User: The target is the DNA polymerase III beta subunit from Dhillonvirus: MAPNYRLHNHEEIKMIKVNYADLKAATICAATNDVRYFLNGVFFDEKGYIVATDGHRLFCGSAVVPEGESKIVSIKGRLPTKFEYCNIDGTSAAFFDSKDVLIATIPIEIVDGRFPDWRRVTSFVSNKVEAIGFKGAYLSDACKIAKLFDHKFEGLKLEFQGVDKATRVLFKGGAFLVIMPMRL

The starting nanobody is: QVQLVESGGGLVQPGGSLRLSCAASGFTFEELTNSQLGWFRQAPGQGLEAVAAIFSGDGSTYYADSVKGRFTISRDNSKNTLYLQMNSLRAEDTAVYYCAAFIDTTGGYSLLRDYWGQGTLVTVSS

In silico complex, binder last:
Amino acid sequence: MAPNYRLHNHEEIKMIKVNYADLKAATICAATNDVRYFLNGVFFDEKGYIVATDGHRLFCGSAVVPEGESKIVSIKGRLPTKFEYCNIDGTSAAFFDSKDVLIATIPIEIVDGRFPDWRRVTSFVSNKVEAIGFKGAYLSDACKIAKLFDHKFEGLKLEFQGVDKATRVLFKGGAFLVIMPMRL
Amino acid sequence: QVQLVESGGGLVQPGGSLRLSCAASGFTFEELTNSQLGWFRQAPGQGLEAVAAIFSGDGSTYYADSVKGRFTISRDNSKNTLYLQMNSLRAEDTAVYYCAAFIDTTGGYSLLRDYWGQGTLVTVSS
């Protein structure tokens, strides 16, 4: 069955496009089965961002998002192990390799809720800390995310604001992660 | 100190109606600009599920598919109270209903602070 290619003017600009690293990183950070249903997915922001959070860490990366098309997307299946980019329409996520060959199509749901005001985390005031607690899994995930953006990854730079404030990690290409501390 | 206190639960026959109330203290609905207020329920032996929500900024609403057209969420800012009007009740609506508030934060130990009421029981039975 051939897809419908009637894209005569503006229909292709209504698709979200996101690269492997950004989608994979967001998926690591998204909530799953949280009663706070609006966290169970990845948020595409019309200013060209993909954002995900479980309430304790937040990833922000890049995506092509049509103007006026901000939405929370729940991908209803496991992402392919390898792909170059993903196109998302209103019903499905289509995954492609580096030669633009379709690898897989996975259903999506649009989550009908309001995503947190993630831009609040972009205000950052550097401050020294003597000691700070973290859930160890969040540091491990930060390493996994860093490797998605730089295969020559050697280490993380953690930028602190205080013992009870978000810590920031910047990745190659401008994506970032904030991690909330843990009281230990 | 934020508190949410539900009331209005009880026993009702299938097809009946019930109105739940959630009185909030420790904040006012008008002072919140980007928060979500909602009703959640838990049937015996099941997990919590979202029923309805209202967003403080623009007043837009969310409803679970199972309650659309039957339930209406609303608020009265002068009484600082959230409501759930439940019509055309069915046996499957039997649950403990909780009021919740979700407030964005940039400090502390989480990005999102949640507050929950103690719950009010709704039983729909003949």
């Amino acid at each position: 069955m051939a897809p419908n290619y009637r894209l005569h003017n503006h229909e292709e600009i209504k698709m979200i496009k996101v690269n492997y690293a950004d989608l994979k990183a967001a998926t690591i950070c998204a909530a799953t089965n949280d009663v706070r249903y609006f966290l169970n997915g990845v948020f595409f922001d019309e200013k060209g961002y993909i954002v995900a959070t479980d309430g304790h860490r937040l990833f922000c990366g890049s995506a092509v998002v049509p103007e006026g098309e901000s939405k929370i997307v729940s991908i209803k299946g496991r992402l392919p192990t390898k792909f170059e980019y993903c196109n998302i329409d209103g019903t499905s996520a289509a995954f492609f390799d580096s030669k633009d060959v379709l690898i897989a199509t996975i259903p999506i749901e649009i989550v009908d809720g309001r995503f947190p005001d993630w831009r609040r985390v972009t205000s950052f005031v550097s401050n020294k800390v003597e000691a700070i607690g973290f859930k160890g899994a969040y540091l491990s995930d930060a390493c996994k995310i860093a490797k998605l953006f730089d295969h020559k990854f050697e280490g993380l730079k953690l930028e602190f604001q205080g013992v009870d404030k978000a810590t920031r990690v910047l990745f190659k290409g401008g994506a970032f992660l904030v991690i909330m501390p843990m009281r230990l | 100190q934020v508190q949410l206190v539900e009331s209005g639960g009880g026993l009702v026959q299938p097809g009946g109606s019930l109105r739940l109330s959630c009185a909030a203290s420790g904040f006012t609905f008008e002072e919140l600009t980007n928060s979500q207020l909602g009703w959640f329920r838990q049937a015996p032996g099941q997990g919590l599920e979202a029923v309805a929500a209202i967003f403080s900024g623009d007043g837009s609403t969310y409803y679970a598919d199972s309650v659309k057209g039957r339930f209406t969420i609303s608020r009265d800012n002068s009484k600082n109270t959230l409501y759930l009007q439940m019509n055309s009740l069915r046996a499957e609506d039997t649950a403990v209903y909780y009021c919740a508030a979700f407030i964005d934060t940039t400090g502390g130990y989480s990005l999102l602070r949640d507050y929950w009421g103690q719950g009010t029981l709704v039983t729909v039975s003949s």

How does it sit on the target?

Advisor: All structures and binding effects here are computed predictions, not experimental measurements. Numbering is sequential along each chain, with no antibody scheme.

In CDR3, binder Leu111 lies against target Gly55, Arg57, Leu58 and Met180, while binder Tyr109 covers target Pro181, Met182 and Arg183. Gln36 in CDR1 and Phe55 and Asp58 in CDR2 gather around target Arg114. Framework and loop residues, mostly hydrophobic, cover target Val35 to Phe38. This design is our first baseline.

User: How does the CDR3 variant T106W with S110V bind compared with it?

Advisor: It is predicted to bind more weakly. Binder Thr106 touches target Arg120, whereas tryptophan spreads onto target Pro116, Asp117, Val121 and their neighbours. Binder Val110, like the serine, only grazes the target. Binder Tyr109 loses its backbone hydrogen bond to target His56, so the loop may be shifting, though neither replacement can be blamed alone.

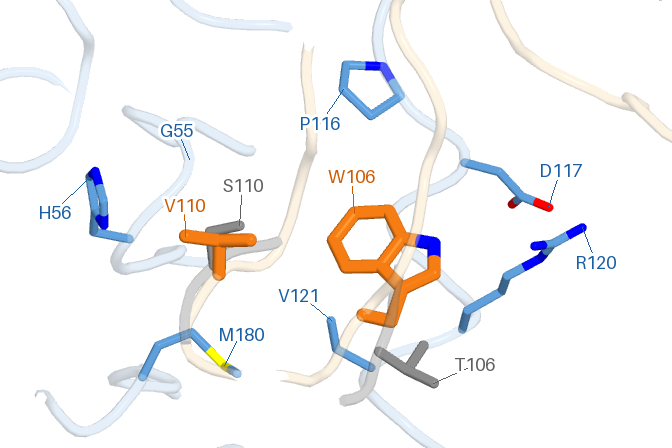
T106W and S110V near target His56, Arg120 and Val121, with old side chains gray, new ones orange and target residues blue. In every panel, a dashed line is a polar contact in that particular model; only those that persist from model to model count as bonds in the text.

User: How does Y109D, in CDR3, alter recognition?

Advisor: Predicted recognition is about the same, so the baseline stays. Aspartate gives up the ring's packing on target Asp164 and Pro181 to Arg183 but keeps the backbone bond to target His56. Binder Ser110 gains a hydrogen bond to target Gly55, which may compensate.

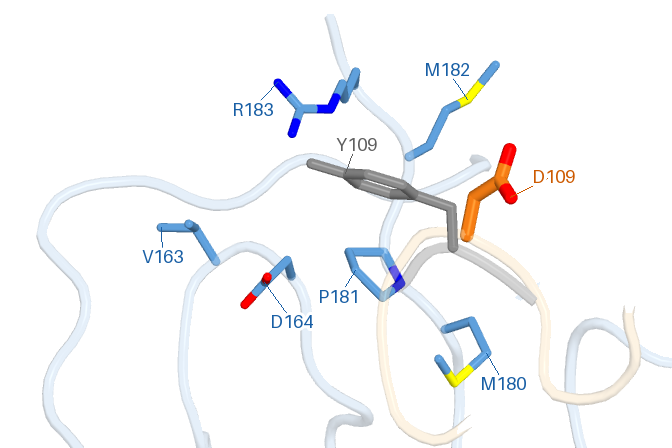
Y109D beside target Asp164, Pro181, Met182 and Arg183.

User: If S110N were built, would it beat the baseline?

Advisor: Probably not; it is expected to fall short. Binder Ser110 brushes target Gly55, His56 and Met180. The longer asparagine hydrogen-bonds to that histidine, while binder Tyr109 loses its own bond there. Along with the valine variant, this suggests the spot suits a small side chain.

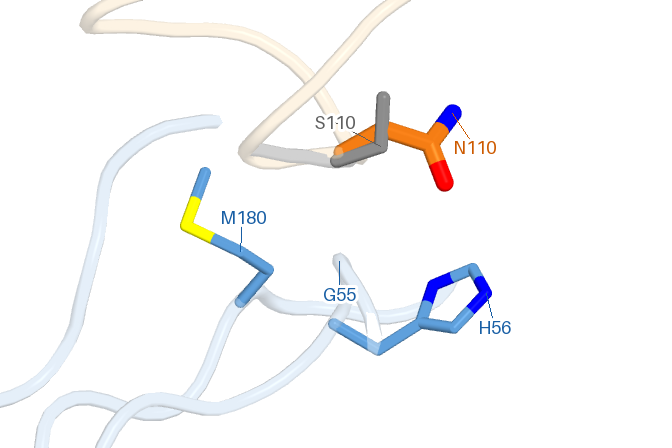
S110N beside target Gly55, His56 and Met180.

User: Describe how D58Y with S60Y, both in CDR2, binds.

Advisor: It binds far more weakly in the predictions. Binder Asp58 forms a salt bridge with target Arg114, and binder Ser60 sits just within its reach. Neither tyrosine holds a lasting contact. Losing the charge pair is a plausible cause, though the added bulk at binder position 60 could also matter.

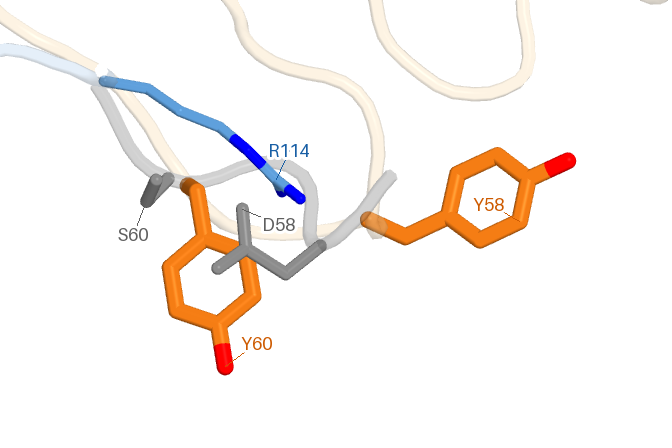
D58Y and S60Y with target Arg114.

User: What does Y109W do to recognition?

Advisor: Predicted recognition worsens sharply. Tryptophan meets the same target residues as tyrosine, Asp164 and Pro181 to Arg183, but the backbone bond to target His56 disappears. Since aspartate is tolerated, the larger ring may fit poorly, although the contacts hardly explain so large a drop.

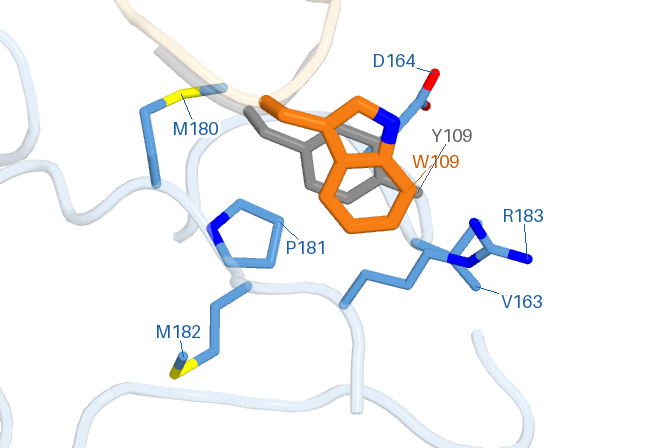
Y109W beside target Asp164, Pro181, Met182 and Arg183.

User: Would N34D in CDR1 with G108L in CDR3 outdo the baseline?

Advisor: Probably not; its computed binding is weaker. Binder Asn34 skims the surface, whereas aspartate forms a salt bridge with target Arg120 but also approaches the like charge of target Asp117. Binder Leu108 rests against target Asp164, losing glycine's backbone hydrogen bond to it. Either the repulsion or the altered loop could outweigh the new bridge.

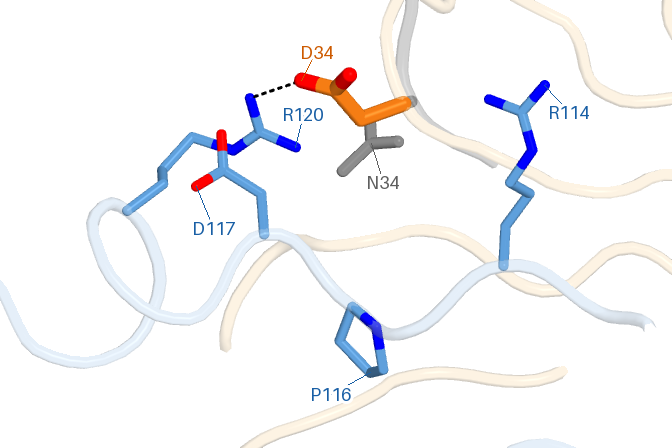
N34D among target Arg114, Pro116, Asp117 and Arg120.

User: How does the CDR3 variant T106S compare?

Advisor: It is predicted to bind much as the baseline does and is not kept. Without threonine's methyl group, the residue stops leaning on target Arg120 and only brushes target Lys165. That packing appears to contribute little.

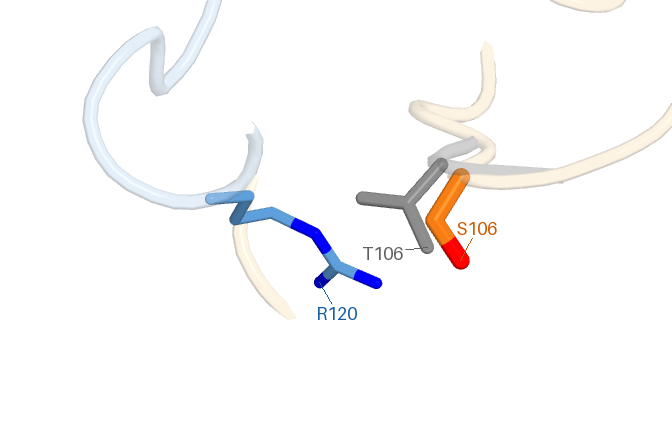
T106S with target Arg120.

User: How do N34K and Q36E, in CDR1, alter recognition?

Advisor: Modelled recognition worsens. Binder Lys34 settles against target Asp117 without a salt bridge. Binder Glu36 keeps glutamine's contacts with target Phe38 and the Arg114 backbone, and adds a hydrogen bond to target Tyr37. Partly burying new charges may cost more than these contacts return, but the two effects cannot be separated.

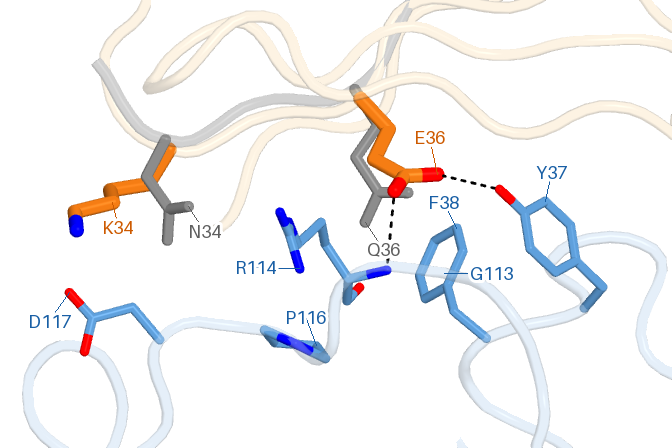
N34K and Q36E near target Tyr37, Phe38, Arg114 and Asp117.

User: Assuming Q36H in CDR1 with G107S in CDR3 were built, would it beat the baseline?

Advisor: Most likely, yes. Predicted binding improves, and this variant becomes the baseline. Binder His36, like glutamine, lies against target Phe38 and Arg114 and hydrogen-bonds to the arginine's backbone. Binder position 107 stays at the fringe, near target Asp164.

Elsewhere, binder Ser60 gains a hydrogen bond to target Arg114, binder Ala53 takes over from Ala50 against target Tyr37, and binder Tyr109 loses its bond to target His56. A flat histidine ring may suit the neighbouring phenylalanine, but the credit belongs to the pair.

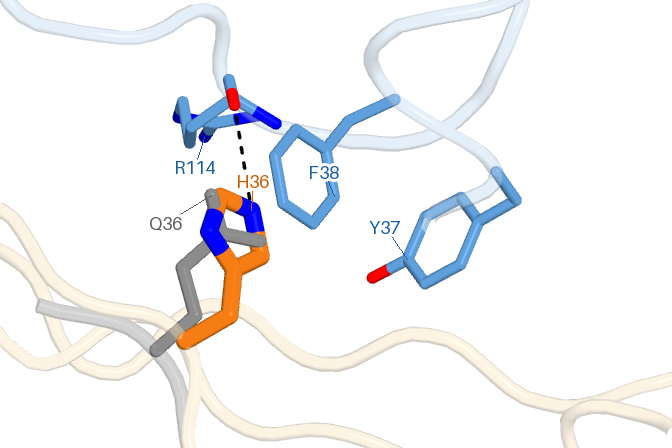
Q36H beside target Tyr37, Phe38 and Arg114.

User: How does F55Y, in CDR2, bind relative to this new baseline?

Advisor: About equally, by prediction, so phenylalanine stays. Either ring lies against target Arg114, a common arrangement for aromatics and arginine, and the hydroxyl adds no new contact.

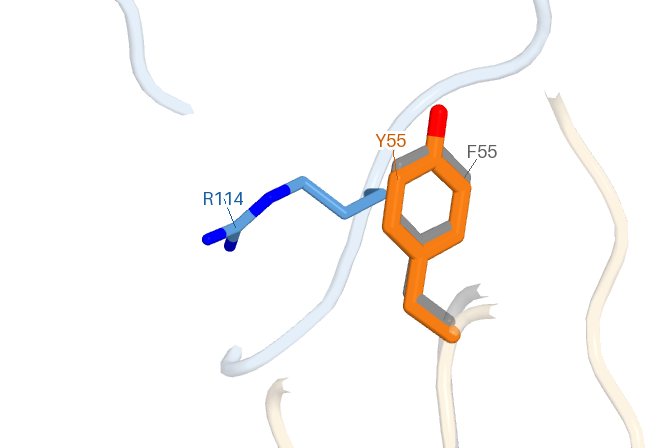
F55Y beside target Arg114.

User: How does L111H, in CDR3, affect recognition?

Advisor: Predicted recognition becomes far worse. Binder Leu111 nestles among target Gly55, Arg57, Leu58 and Met180, with a backbone hydrogen bond to the glycine. Histidine keeps no stable contact, and even binder Ser60 loses its bond to target Arg114. This pocket seems to want a hydrophobic side chain and to accommodate a polar ring poorly.

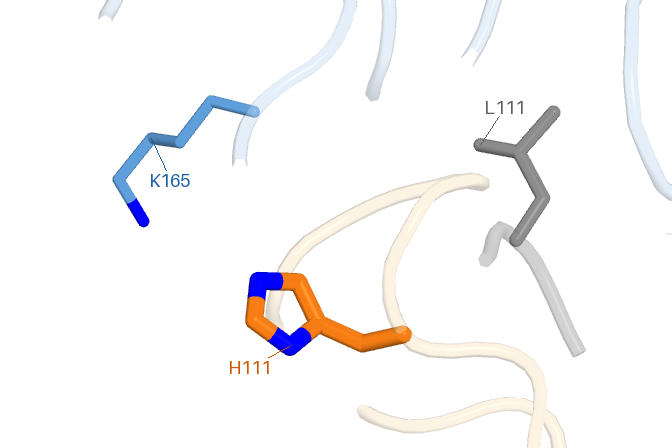
L111H with target Lys165, the old binder laid onto the new pose.

User: Would Y62M, in CDR2, beat the baseline?

Advisor: Probably not; they are predicted to be even, and tyrosine stays. Methionine preserves the packing on target Tyr37 and also reaches target Asp112, while binder Ala50 regains its contact with target Tyr37. A flexible hydrophobic chain can apparently stand in for the ring.

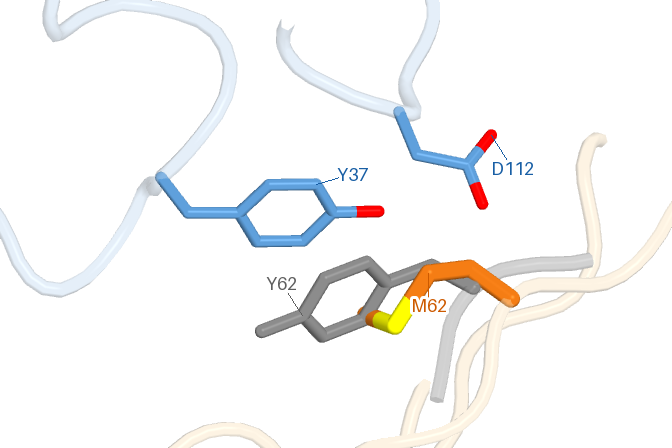
Y62M beside target Tyr37 and Asp112.

User: Describe how T106S binds now that the binder carries His36 and Ser107.

Advisor: Its computed binding again roughly matches the baseline, which stays. Here threonine and serine both only skim target Arg120, so the methyl group seems to have little to offer.

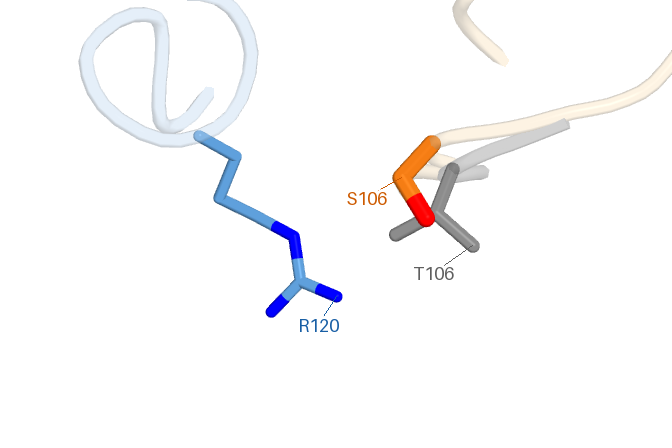
T106S near target Arg120.

User: What does Y62F do to recognition?

Advisor: Predicted recognition is essentially unchanged, and the replacement is not kept. Phenylalanine rests on target Tyr37 as tyrosine does. Together with methionine, it suggests that binder position 62 supplies nonpolar surface and can spare the hydroxyl.

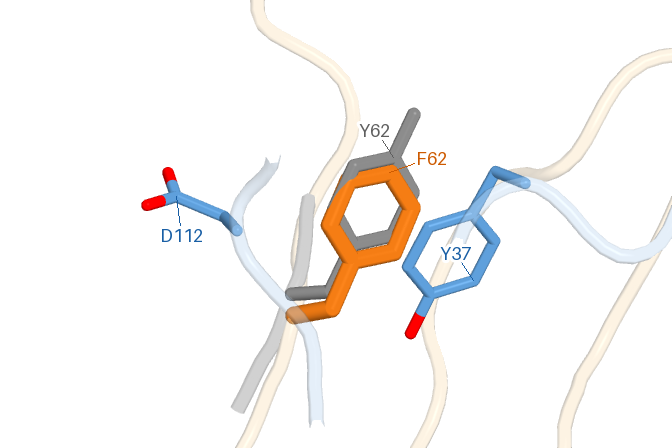
Y62F beside target Tyr37 and Asp112.

User: Would T33S in CDR1 combined with F55Y come out ahead?

Advisor: Probably not; the predictions put it about level, so neither is carried forward. Binder position 33 makes no lasting contact as threonine or serine, and binder Tyr55 keeps the ring against target Arg114. Binder Asp104 slips off target Pro116 with no evident penalty.

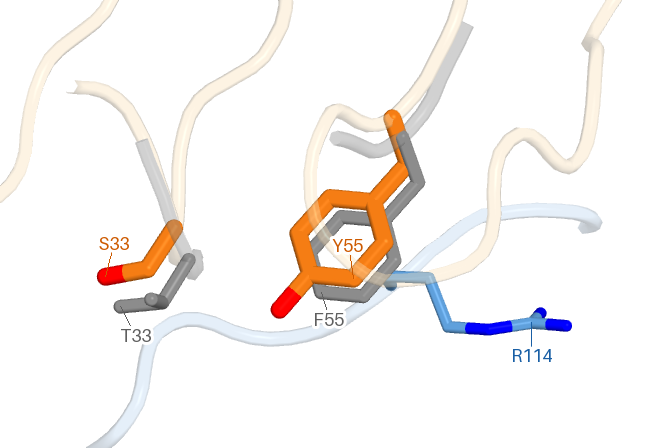
T33S and F55Y with target Arg114.

User: How does the CDR3 variant D104P bind compared with the baseline?

Advisor: It is predicted to bind more tightly and becomes the baseline. Binder Asp104 touches target Pro116 and hydrogen-bonds to the backbone of target Asp117. Proline only grazes target Pro116 and Val121, but binder Asn34 now bonds to that backbone. Proline may steady the loop, or removing a negative charge near target Asp117 may help. Its direct contacts do not explain the gain.

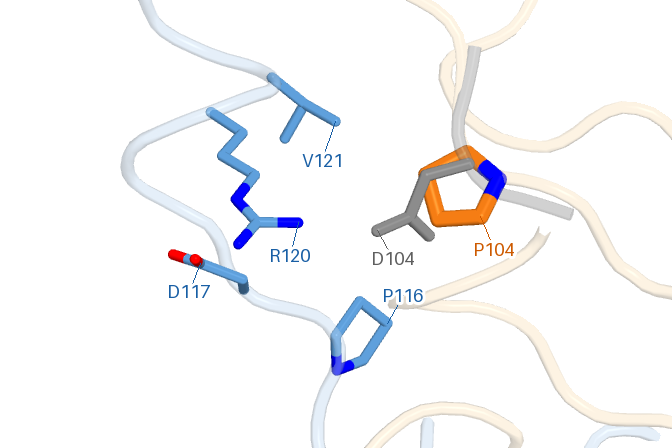
D104P near target Pro116, Asp117, Arg120 and Val121.

User: How do T105V and G108K, both in CDR3, alter recognition?

Advisor: Recognition is predicted to worsen. Binder position 105 only brushes target Val121 either way. Binder Lys108 keeps glycine's backbone bond to target Asp164 and adds further backbone bonding there, but no salt bridge. The contacts do not account for the decline; perhaps the loop needs glycine's conformational freedom.

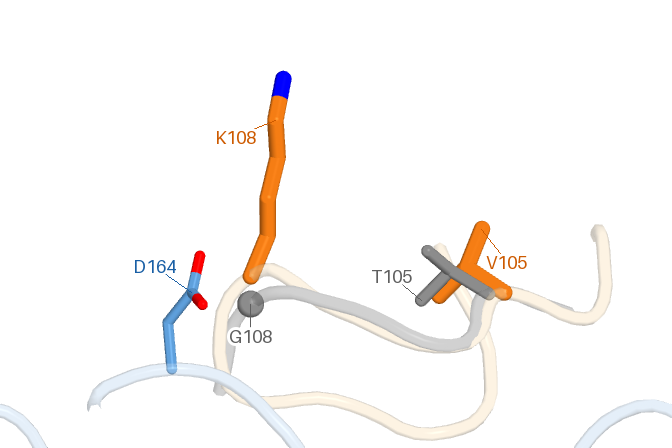
T105V and G108K with target Asp164.

User: If T105V were paired with G108L, would that beat the baseline?

Advisor: Probably not; it is expected to bind more weakly. Binder Leu108 makes the same backbone bonds to target Asp164 as lysine, binder Val105 stays peripheral, and binder Asp114 loses its salt bridge with target Arg36. Every variant replacing binder Gly108 fares worse, but none isolates it, and T105V could contribute here.

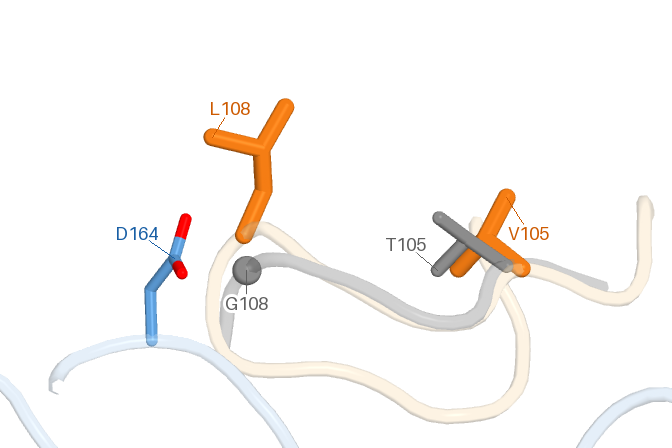
T105V and G108L with target Asp164.

User: Which design ranks best overall?

Advisor: The variant carrying Q36H, G107S and D104P, which has a confidently modelled interface and is predicted to bind far better than the start: QVQLVESGGGLVQPGGSLRLSCAASGFTFEELTNSHLGWFRQAPGQGLEAVAAIFSGDGSTYYADSVKGRFTISRDNSKNTLYLQMNSLRAEDTAVYYCAAFIPTTSGYSLLRDYWGQGTLVTVSS

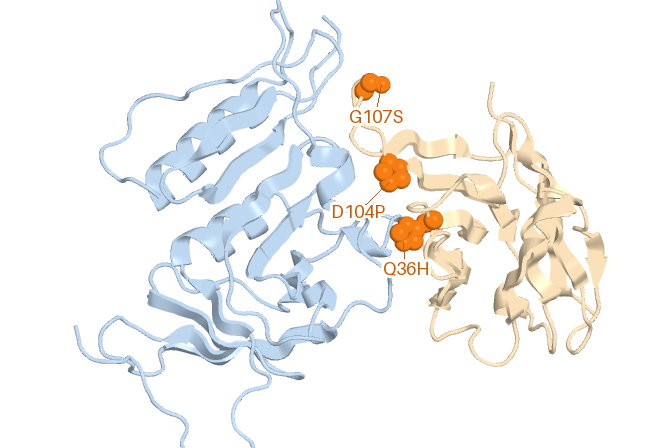
The whole final complex, with the target pale blue, the binder pale orange and side chains that differ from the start as orange spheres.

User: What does this target want from a binder?

Advisor: The predictions favor a hydrophobic leucine at binder position 111, against target Gly55, Arg57 and Met180. Around target Arg114, they favor an aromatic ring at binder position 55, the negative charge of binder Asp58 and the small hydroxyl side chain of binder Ser60. Target Val35 to Phe38 is covered by nonpolar binder residues, including Phe40, Leu48, Phe102, Leu112, Trp116 and position 62, where tyrosine, phenylalanine and methionine serve about equally.

Within the binder's loops, they favor His36 together with Ser107, proline at 104, and probably the small Gly108 and Ser110. They disfavor histidine at 111, tryptophan at 109, paired tyrosines at 58 and 60, and the combinations that add charge to CDR1 or bulk at 106. Extra contacts alone do not ensure better predicted binding; a CDR3 shaped to fit the surface appears to matter more.